# Substitutions in a minibinder against a HicB family antitoxin

The target was a type II toxin-antitoxin system HicB family antitoxin from Komagataeibacter.

Target sequence: MTHIRPIRNDEDLDAAIAEVERLMLLNPKRGSPDGDRLEAMADLVAAYEAKHYPIDPDDPVDMTLTPYKNQHAHVRFELNDGIFAGRLAGINDIVTFEAETIEELQEAFHDAVDDYLETCSKIDRKPHSTVSG

Starting binder sequence: RSRLLRRAQRYAEELMDASDEEDEEYLEEALRFMEFMGPRMLDSKAFRALAKIVYEIYRRRRQ

Backbone model:
């Protein structure tokens, strides 16, 4: 078994993650010495992060999409419903969209942005306003 | 936030934005990440959602 250093602090964590990244770039075969080392180090990283940076089992991860017409979106996949739920970010208004597939998600995002910007134009309000509008 | 979870998020984000088969090597890297790192994060609904996204992209590109 190759030497594996304990992770005692965030500096050790950063070093361990860098080593994991290096091993991933080598693309080691499962069961090889580098593959075993990668697995062992990933376990240590996960254990340390579980203690210091716990993941709430129920929190979704917000993903971002490529901006469209200078609008940004946060998206998550809802496991129980099997749908993507998205919202426009950085605005005072609540604009949401949903989709069942990745292709539908892109369309829903663009449609939500187009509708939002059209509405803003009709009532003469700037997009991304810091005032409620 | 877990750095491993953030890496899973980045894979899913970039693959969701990628058109077609332009990043085949990146998709393979993402699948390897999910295979090696996934069992360590299975309690996380967020991770499972991210892994499902990557896997669905893989399935779509094969079909």
């Amino acid at each position: 078994m190759t030497h594996i250093r304990p992770i005692r602090n965030d500096e050790d964590l950063d070093a361990a993650i860098a080593e994991v990244e290096r091993l991933m770039l080598l693309n080691p075969k499962r069961g090889s010495p580098d593959g075993d080392r990668l697995e062992a180090m990933a376990d240590l990283v996960a254990a340390y992060e579980a203690k210091h940076y716990p993941i709430d089992p129920d929190d979704p991860v917000d993903m971002t999409l490529t901006p469209y017409k200078n609008q940004h979106a946060h998206v998550r996949f809802e496991l129980n419903d099997g749908i993507f739920a998205g919202r426009l970010a950085g605005i005072n208004d609540i604009v949401t969209f949903e989709a069942e597939t990745i292709e539908e998600l892109q369309e829903a995002f663009h449609d939500a942005v187009d509708d939002y910007l059209e509405t803003c134009s009709k009532i003469d309000r700037k997009p991304h306003s810091t005032v409620s509008g | 936030r877990s750095r491993l979870l953030r890496r899973a998020q980045r894979y899913a984000e970039e693959l969701m934005d990628a058109s077609d088969e332009e990043d085949e090597e990146y998709l393979e890297e993402a699948l390897r990440f999910m295979e090696f790192m996934g069992p360590r994060m299975l309690d996380s609904k967020a991770f499972r959602a991210l892994a499902k996204i990557v896997y669905e992209i893989y399935r779509r590109r094969r079909q």

All structures and outcomes described here were computed, not measured.

## 1. L5Y

With L5Y built in, the binder was predicted to be a looser partner than the starting design. Binder L5, in helix 1, had rested against target I55 and V61. Tyrosine kept only I55, and binder Q9 also lost its packing on V61, suggesting that the ring fitted this aliphatic patch poorly.

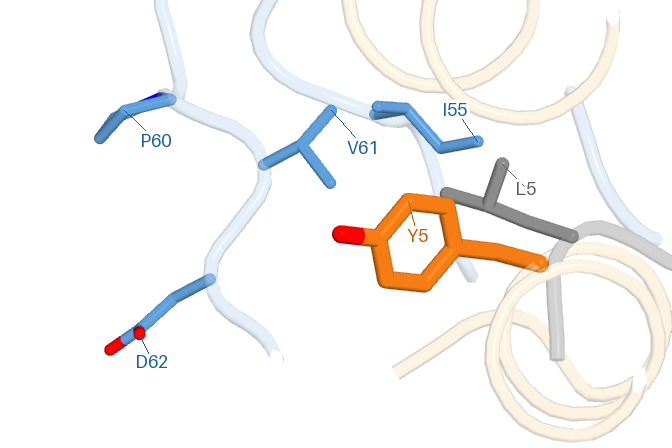
L5Y beside target I55 and V61, with the old side chain gray, the new one orange and target residues blue. These views use one predicted model apiece and draw its polar contacts as dashes; the text goes by what most predictions agree on, which may be fewer bonds.

## 2. A46M

For A46M, the prediction was weaker binding. In helix 3, methionine retained alanine's contacts with target P60 and V61 and added D59. However, binder K45 lost its backbone hydrogen bond to target P57, perhaps because the added bulk displaced that loop.

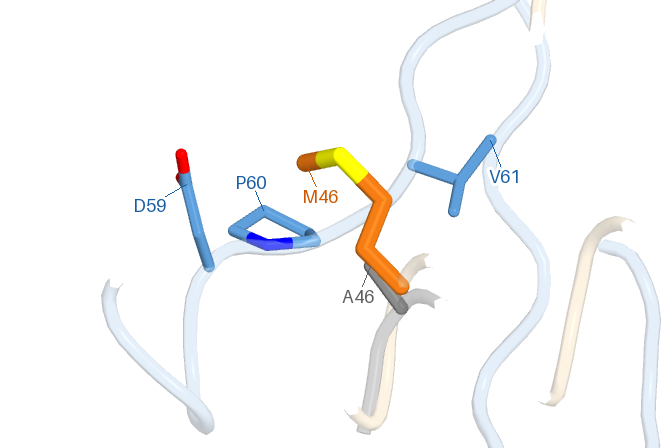
A46M beside target D59, P60 and V61.

## 3. F33H

Computed against the current lead, F33H was strongly negative for binding. Binder F33, in helix 2, had lain against target M24. A more polar ring may suit methionine less well, but the variant could not be placed reliably, leaving its contacts unknown.

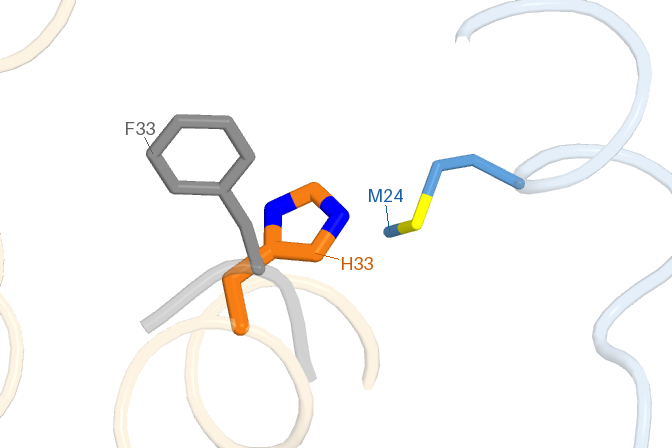
F33H near target M24, with the variant overlaid on the earlier pose.

## 4. D17N

The binder was altered by D17N, and its predicted grip tightened. Asparagine preserved this helix 1 site's packing on target L65 and T66 and its hydrogen bonds to T66, while adding one to the T64 backbone. Unlike aspartate, an amide can donate a hydrogen bond to a backbone carbonyl, which plausibly explained the gain. This variant became the current lead.

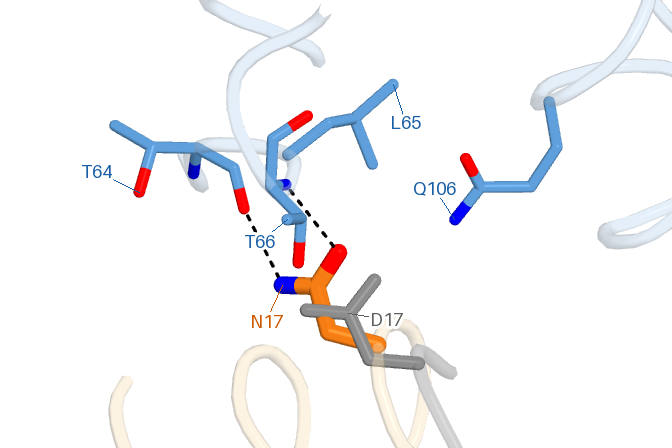
D17N beside target T64, L65 and T66.

## 5. E13Q+F33L+K45Y

Introducing E13Q+F33L+K45Y gave the target a much looser predicted partner. Binder Q13 still hydrogen-bonded to target T64 but no longer packed against it or M63, while binder L33 stayed on target M24. Binder Y45 traded a salt bridge with target D58 for contact with P57, P60 and L79. No single substitution could be blamed.

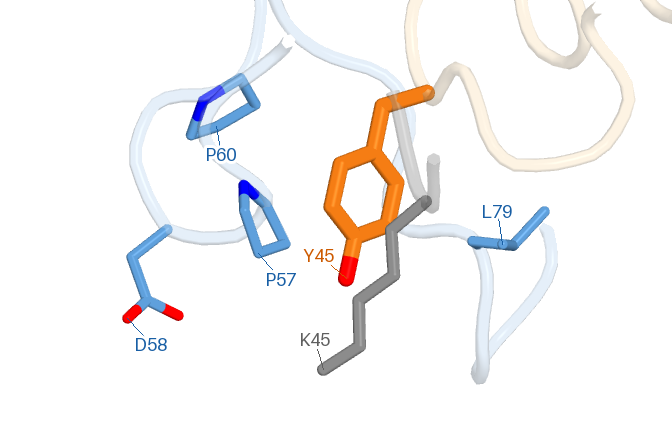
K45Y among target P57, D58, P60 and L79.

## 6. L5V+K45N+I53W

The computed verdict on L5V+K45N+I53W was weaker binding. The shorter binder V5 no longer reached target V61, and binder N45 exchanged the salt bridge to target D58 for contact with L79. Binder I53 had sat against target M63, F77 and F84; tryptophan gained V75 and L105 but lost F77. Any of these losses may have contributed.

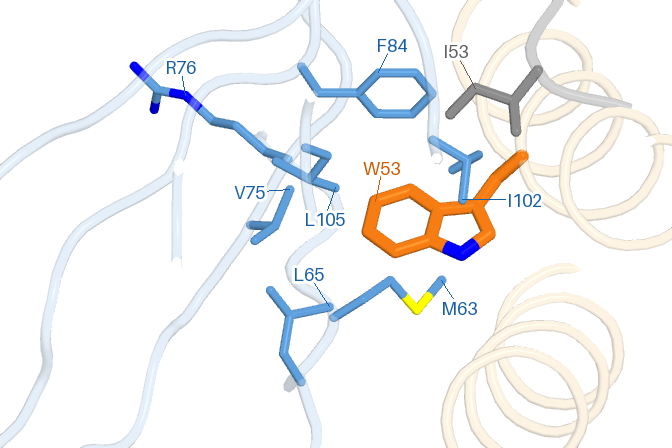
I53W among target M63, V75, F84 and L105.

## 7. K45R+A46Q+K52A

Modelled against the current lead, K45R+A46Q+K52A was positive for binding. Binder Q46 stayed on target V61 and added hydrogen bonds to the backbone of D56, P57 and D59. Binder R45 replaced the salt bridge to target D58 with a hydrogen bond to the P57 backbone, and binder A52 still touched target F77. The new bonds to the loop probably helped, although the contributions were not separated. All three substitutions were carried forward.

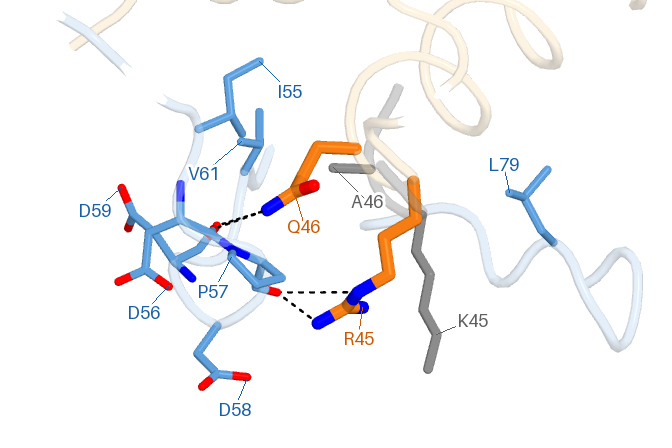
A46Q and K45R beside the target loop from I55 to V61.

## 8. E13N

Altering the binder by E13N left its predicted grip about the same. Like glutamate, asparagine touched target M63 and hydrogen-bonded to the backbone and side chain of T64, so the negative charge appeared dispensable. The current lead retained E13.

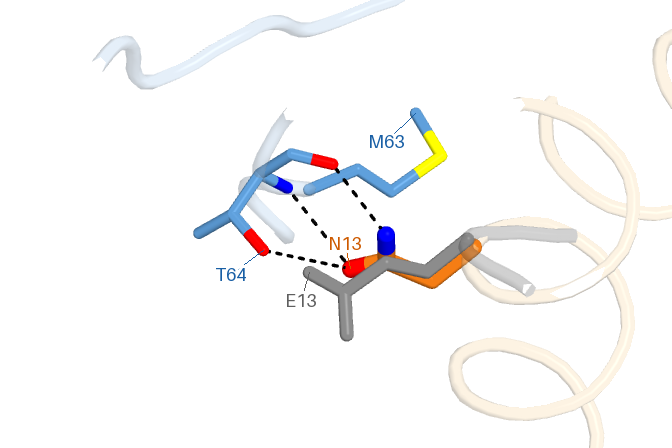
E13N beside target M63 and T64.

## 9. Q9F

Once Q9F was introduced, the binder was expected to be a looser partner. Glutamine had touched target V61 and hydrogen-bonded to the D62 backbone. Phenylalanine spread across V61, D62 and M63 but could not form that bond, and binder L5 lost target V61. The broader packing apparently did not compensate.

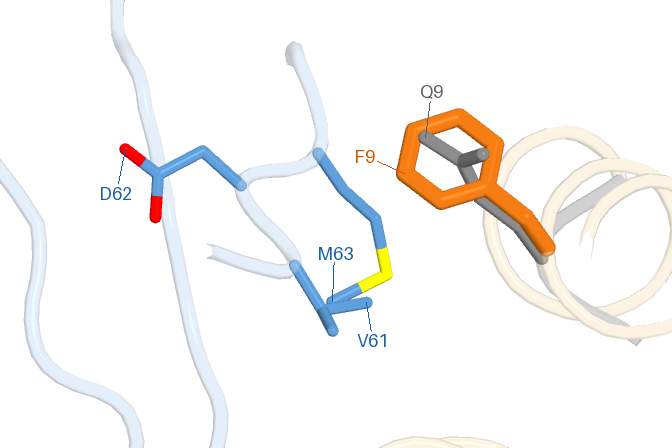
Q9F beside target V61, D62 and M63.

## 10. L4G+N17F+A49I

For L4G+N17F+A49I, the prediction was far weaker binding, with no trustworthy placement on the target. Glycine removed the leucine that had met target V45 and E49, and phenylalanine removed the amide bonded to target T64 and T66. Isoleucine added bulk where alanine had touched target L79. Each was a possible cause.

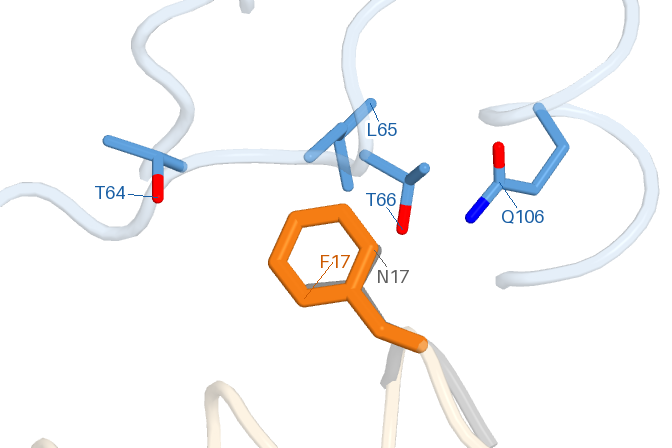
N17F near target T64, L65 and T66, with the variant overlaid on the earlier pose.

## 11. Q46L

Compared with the current lead, Q46L was negative for predicted binding. Leucine kept the contact with target V61 but lost the hydrogen bonds to the D56, P57 and D59 backbone, and binder R45 also released target P57. Together with A46M, this suggested that the site rewarded hydrogen bonding over hydrophobic bulk.

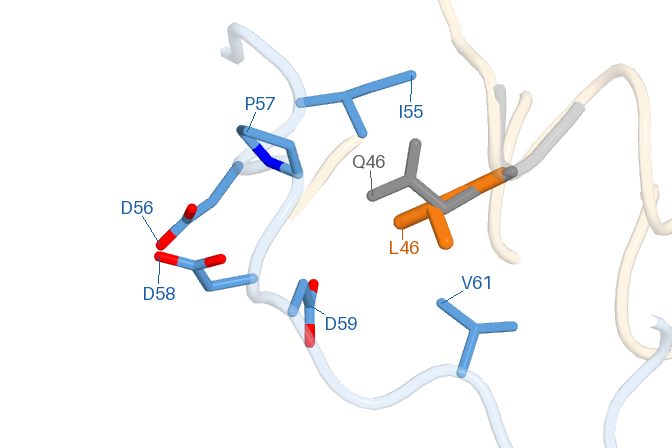
Q46L beside target D56, P57, D59 and V61.

## 12. E13Q+Q46E+I53A

The binder received E13Q+Q46E+I53A, and its modelled grip loosened. Binder Q13 preserved the bonds to target T64, but binder A53 lost target M63. Binder E46 touched only target I55, giving up V61 and the loop hydrogen bonds. A carboxylate seemed ill suited to this acidic loop, though its effect was not isolated.

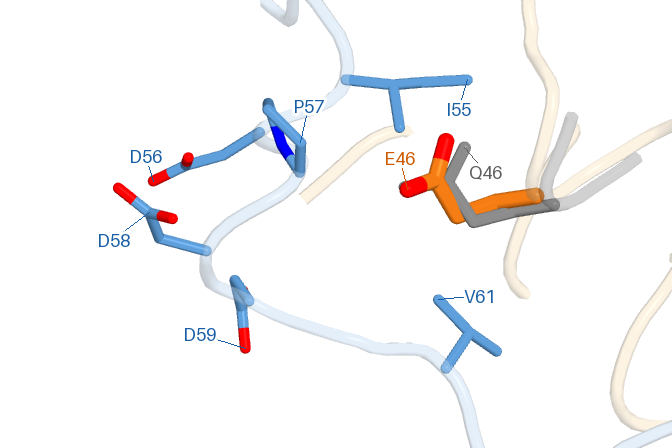
Q46E beside target I55, D56, D58 and D59.

## 13. R1S

With R1S in place, the binder was predicted to be an essentially unchanged partner. The N-terminal arginine had formed a salt bridge with target D59, whereas serine merely grazed target Y53. The bridge apparently contributed little, and the current lead stood.

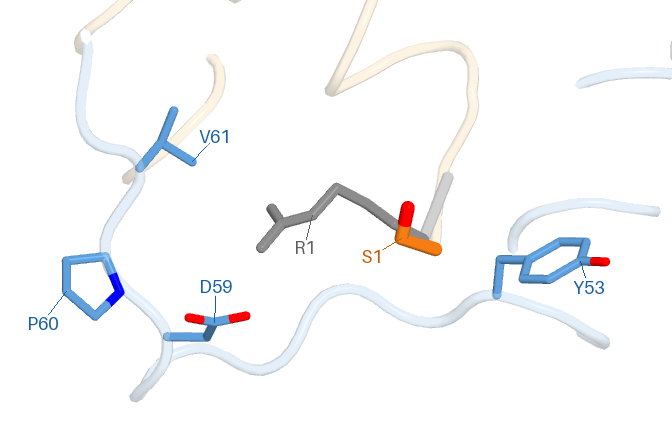
R1S near target Y53 and D59.

## 14. I53M

I53M drew a prediction of weaker binding. Methionine met target M63, F77 and F84 just as isoleucine had, and binder M16 gained target L65, so the contacts did not explain the decline.

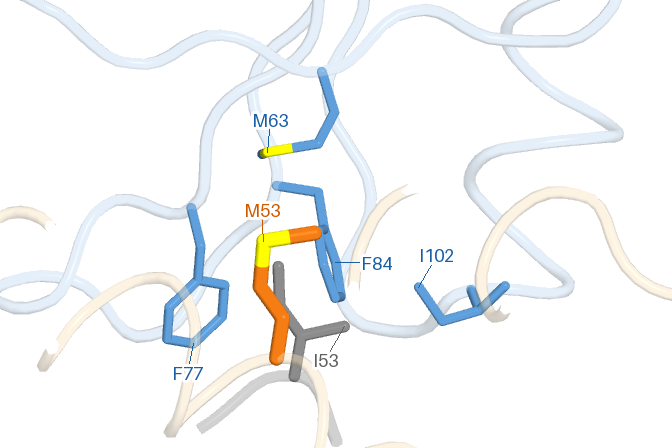
I53M among target M63, F77, F84 and I102.

## 15. E13I+E29N+I53L

Set against the current lead, E13I+E29N+I53L reduced computed binding. Binder I13 stayed on target M63 but lost the hydrogen bonds to T64. Binder N29 only brushed target L25, where glutamate had packed, while binder L53 kept isoleucine's partners. The missing bonds were a plausible but unproven cause.

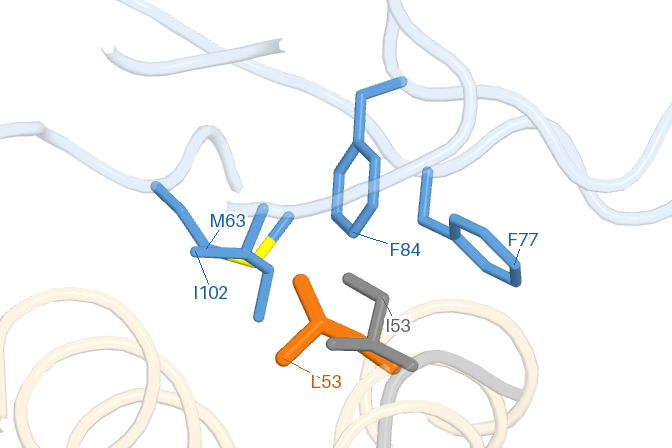
I53L among target M63, F77, F84 and I102.

## 16. E56M

The binder was changed by E56M, which tightened its predicted grip. Glutamate at this helix 3 site had made no persistent contact. Methionine reached target F77, F84 and I102, and binder M16 also gained target I102. A flexible nonpolar chain probably covered this hydrophobic surface better than a charged one could. The substitution joined the current lead.

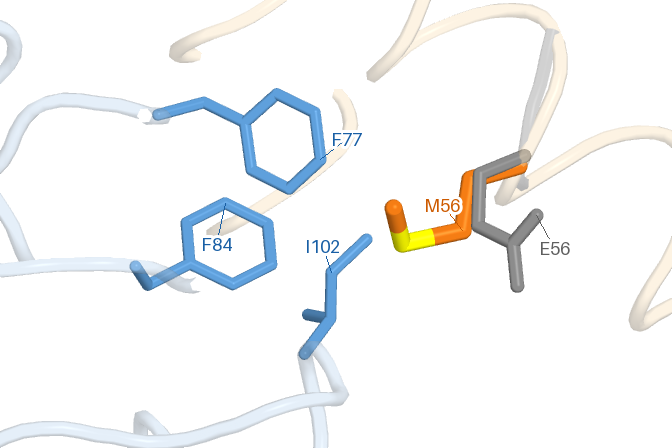
E56M beside target F77, F84 and I102.

## 17. R3H+R32N+Q46L

Engineering in R3H+R32N+Q46L produced a far looser predicted partner. Binder H3 replaced the salt bridge to target D14 with a hydrogen bond and lost target I17, although it gained D10 and Y53. Binder N32 lost arginine's hydrogen bond to the target M24 backbone and its contact with N27. Binder L46 again lacked the loop hydrogen bonds. Because Q46L alone had cost less in an earlier lead, the other substitutions probably added to the decline.

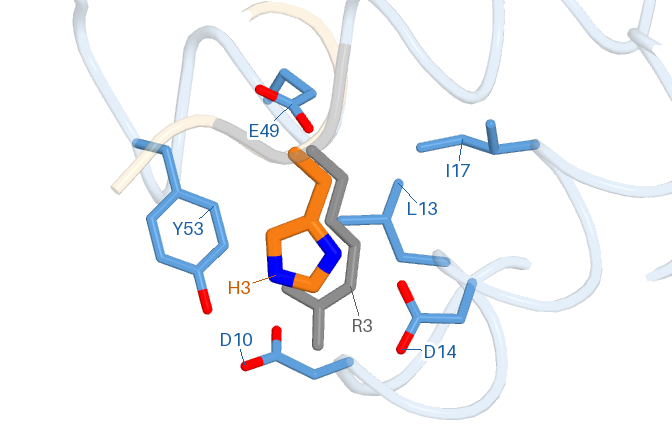
R3H among target D10, L13, D14, I17 and Y53.

## The final design and the target's preferences

The best design carried D17N+K45R+A46Q+K52A+E56M. It was predicted to bind far better than the starting design, with a confidently modelled interface.

Final binder sequence: RSRLLRRAQRYAEELMNASDEEDEEYLEEALRFMEFMGPRMLDSRQFRALAAIVYMIYRRRRQ

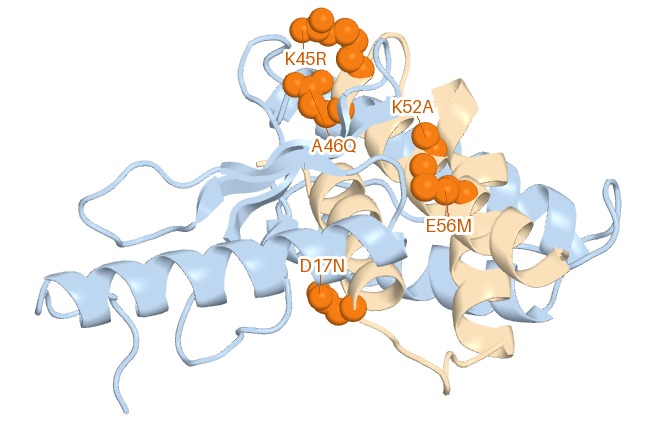
The final complex, with the target pale blue, the binder pale orange and side chains that differ from the start as orange spheres.

The predictions favored hydrogen-bonding side chains along the target loop from D56 to T66: glutamine at binder positions 9 and 46, asparagine at 17, and glutamate or asparagine at 13. They favored nonpolar residues on the hydrophobic patches, with binder L5 against target I55 and V61, binder F33 against target M24, and binder I53 and M56 against target F77 and F84. Binder R3, R7 and R40 formed salt bridges with target D14, E21 and D43, although none was varied alone.

The clearest changes to avoid were hydrophobic bulk at binder positions 9 and 46, tyrosine at 5, histidine at 33 and methionine at 53. Touching more of the target was not sufficient, as the predictions preferred amides facing its loop backbone and well-fitted nonpolar side chains on its hydrophobic surfaces.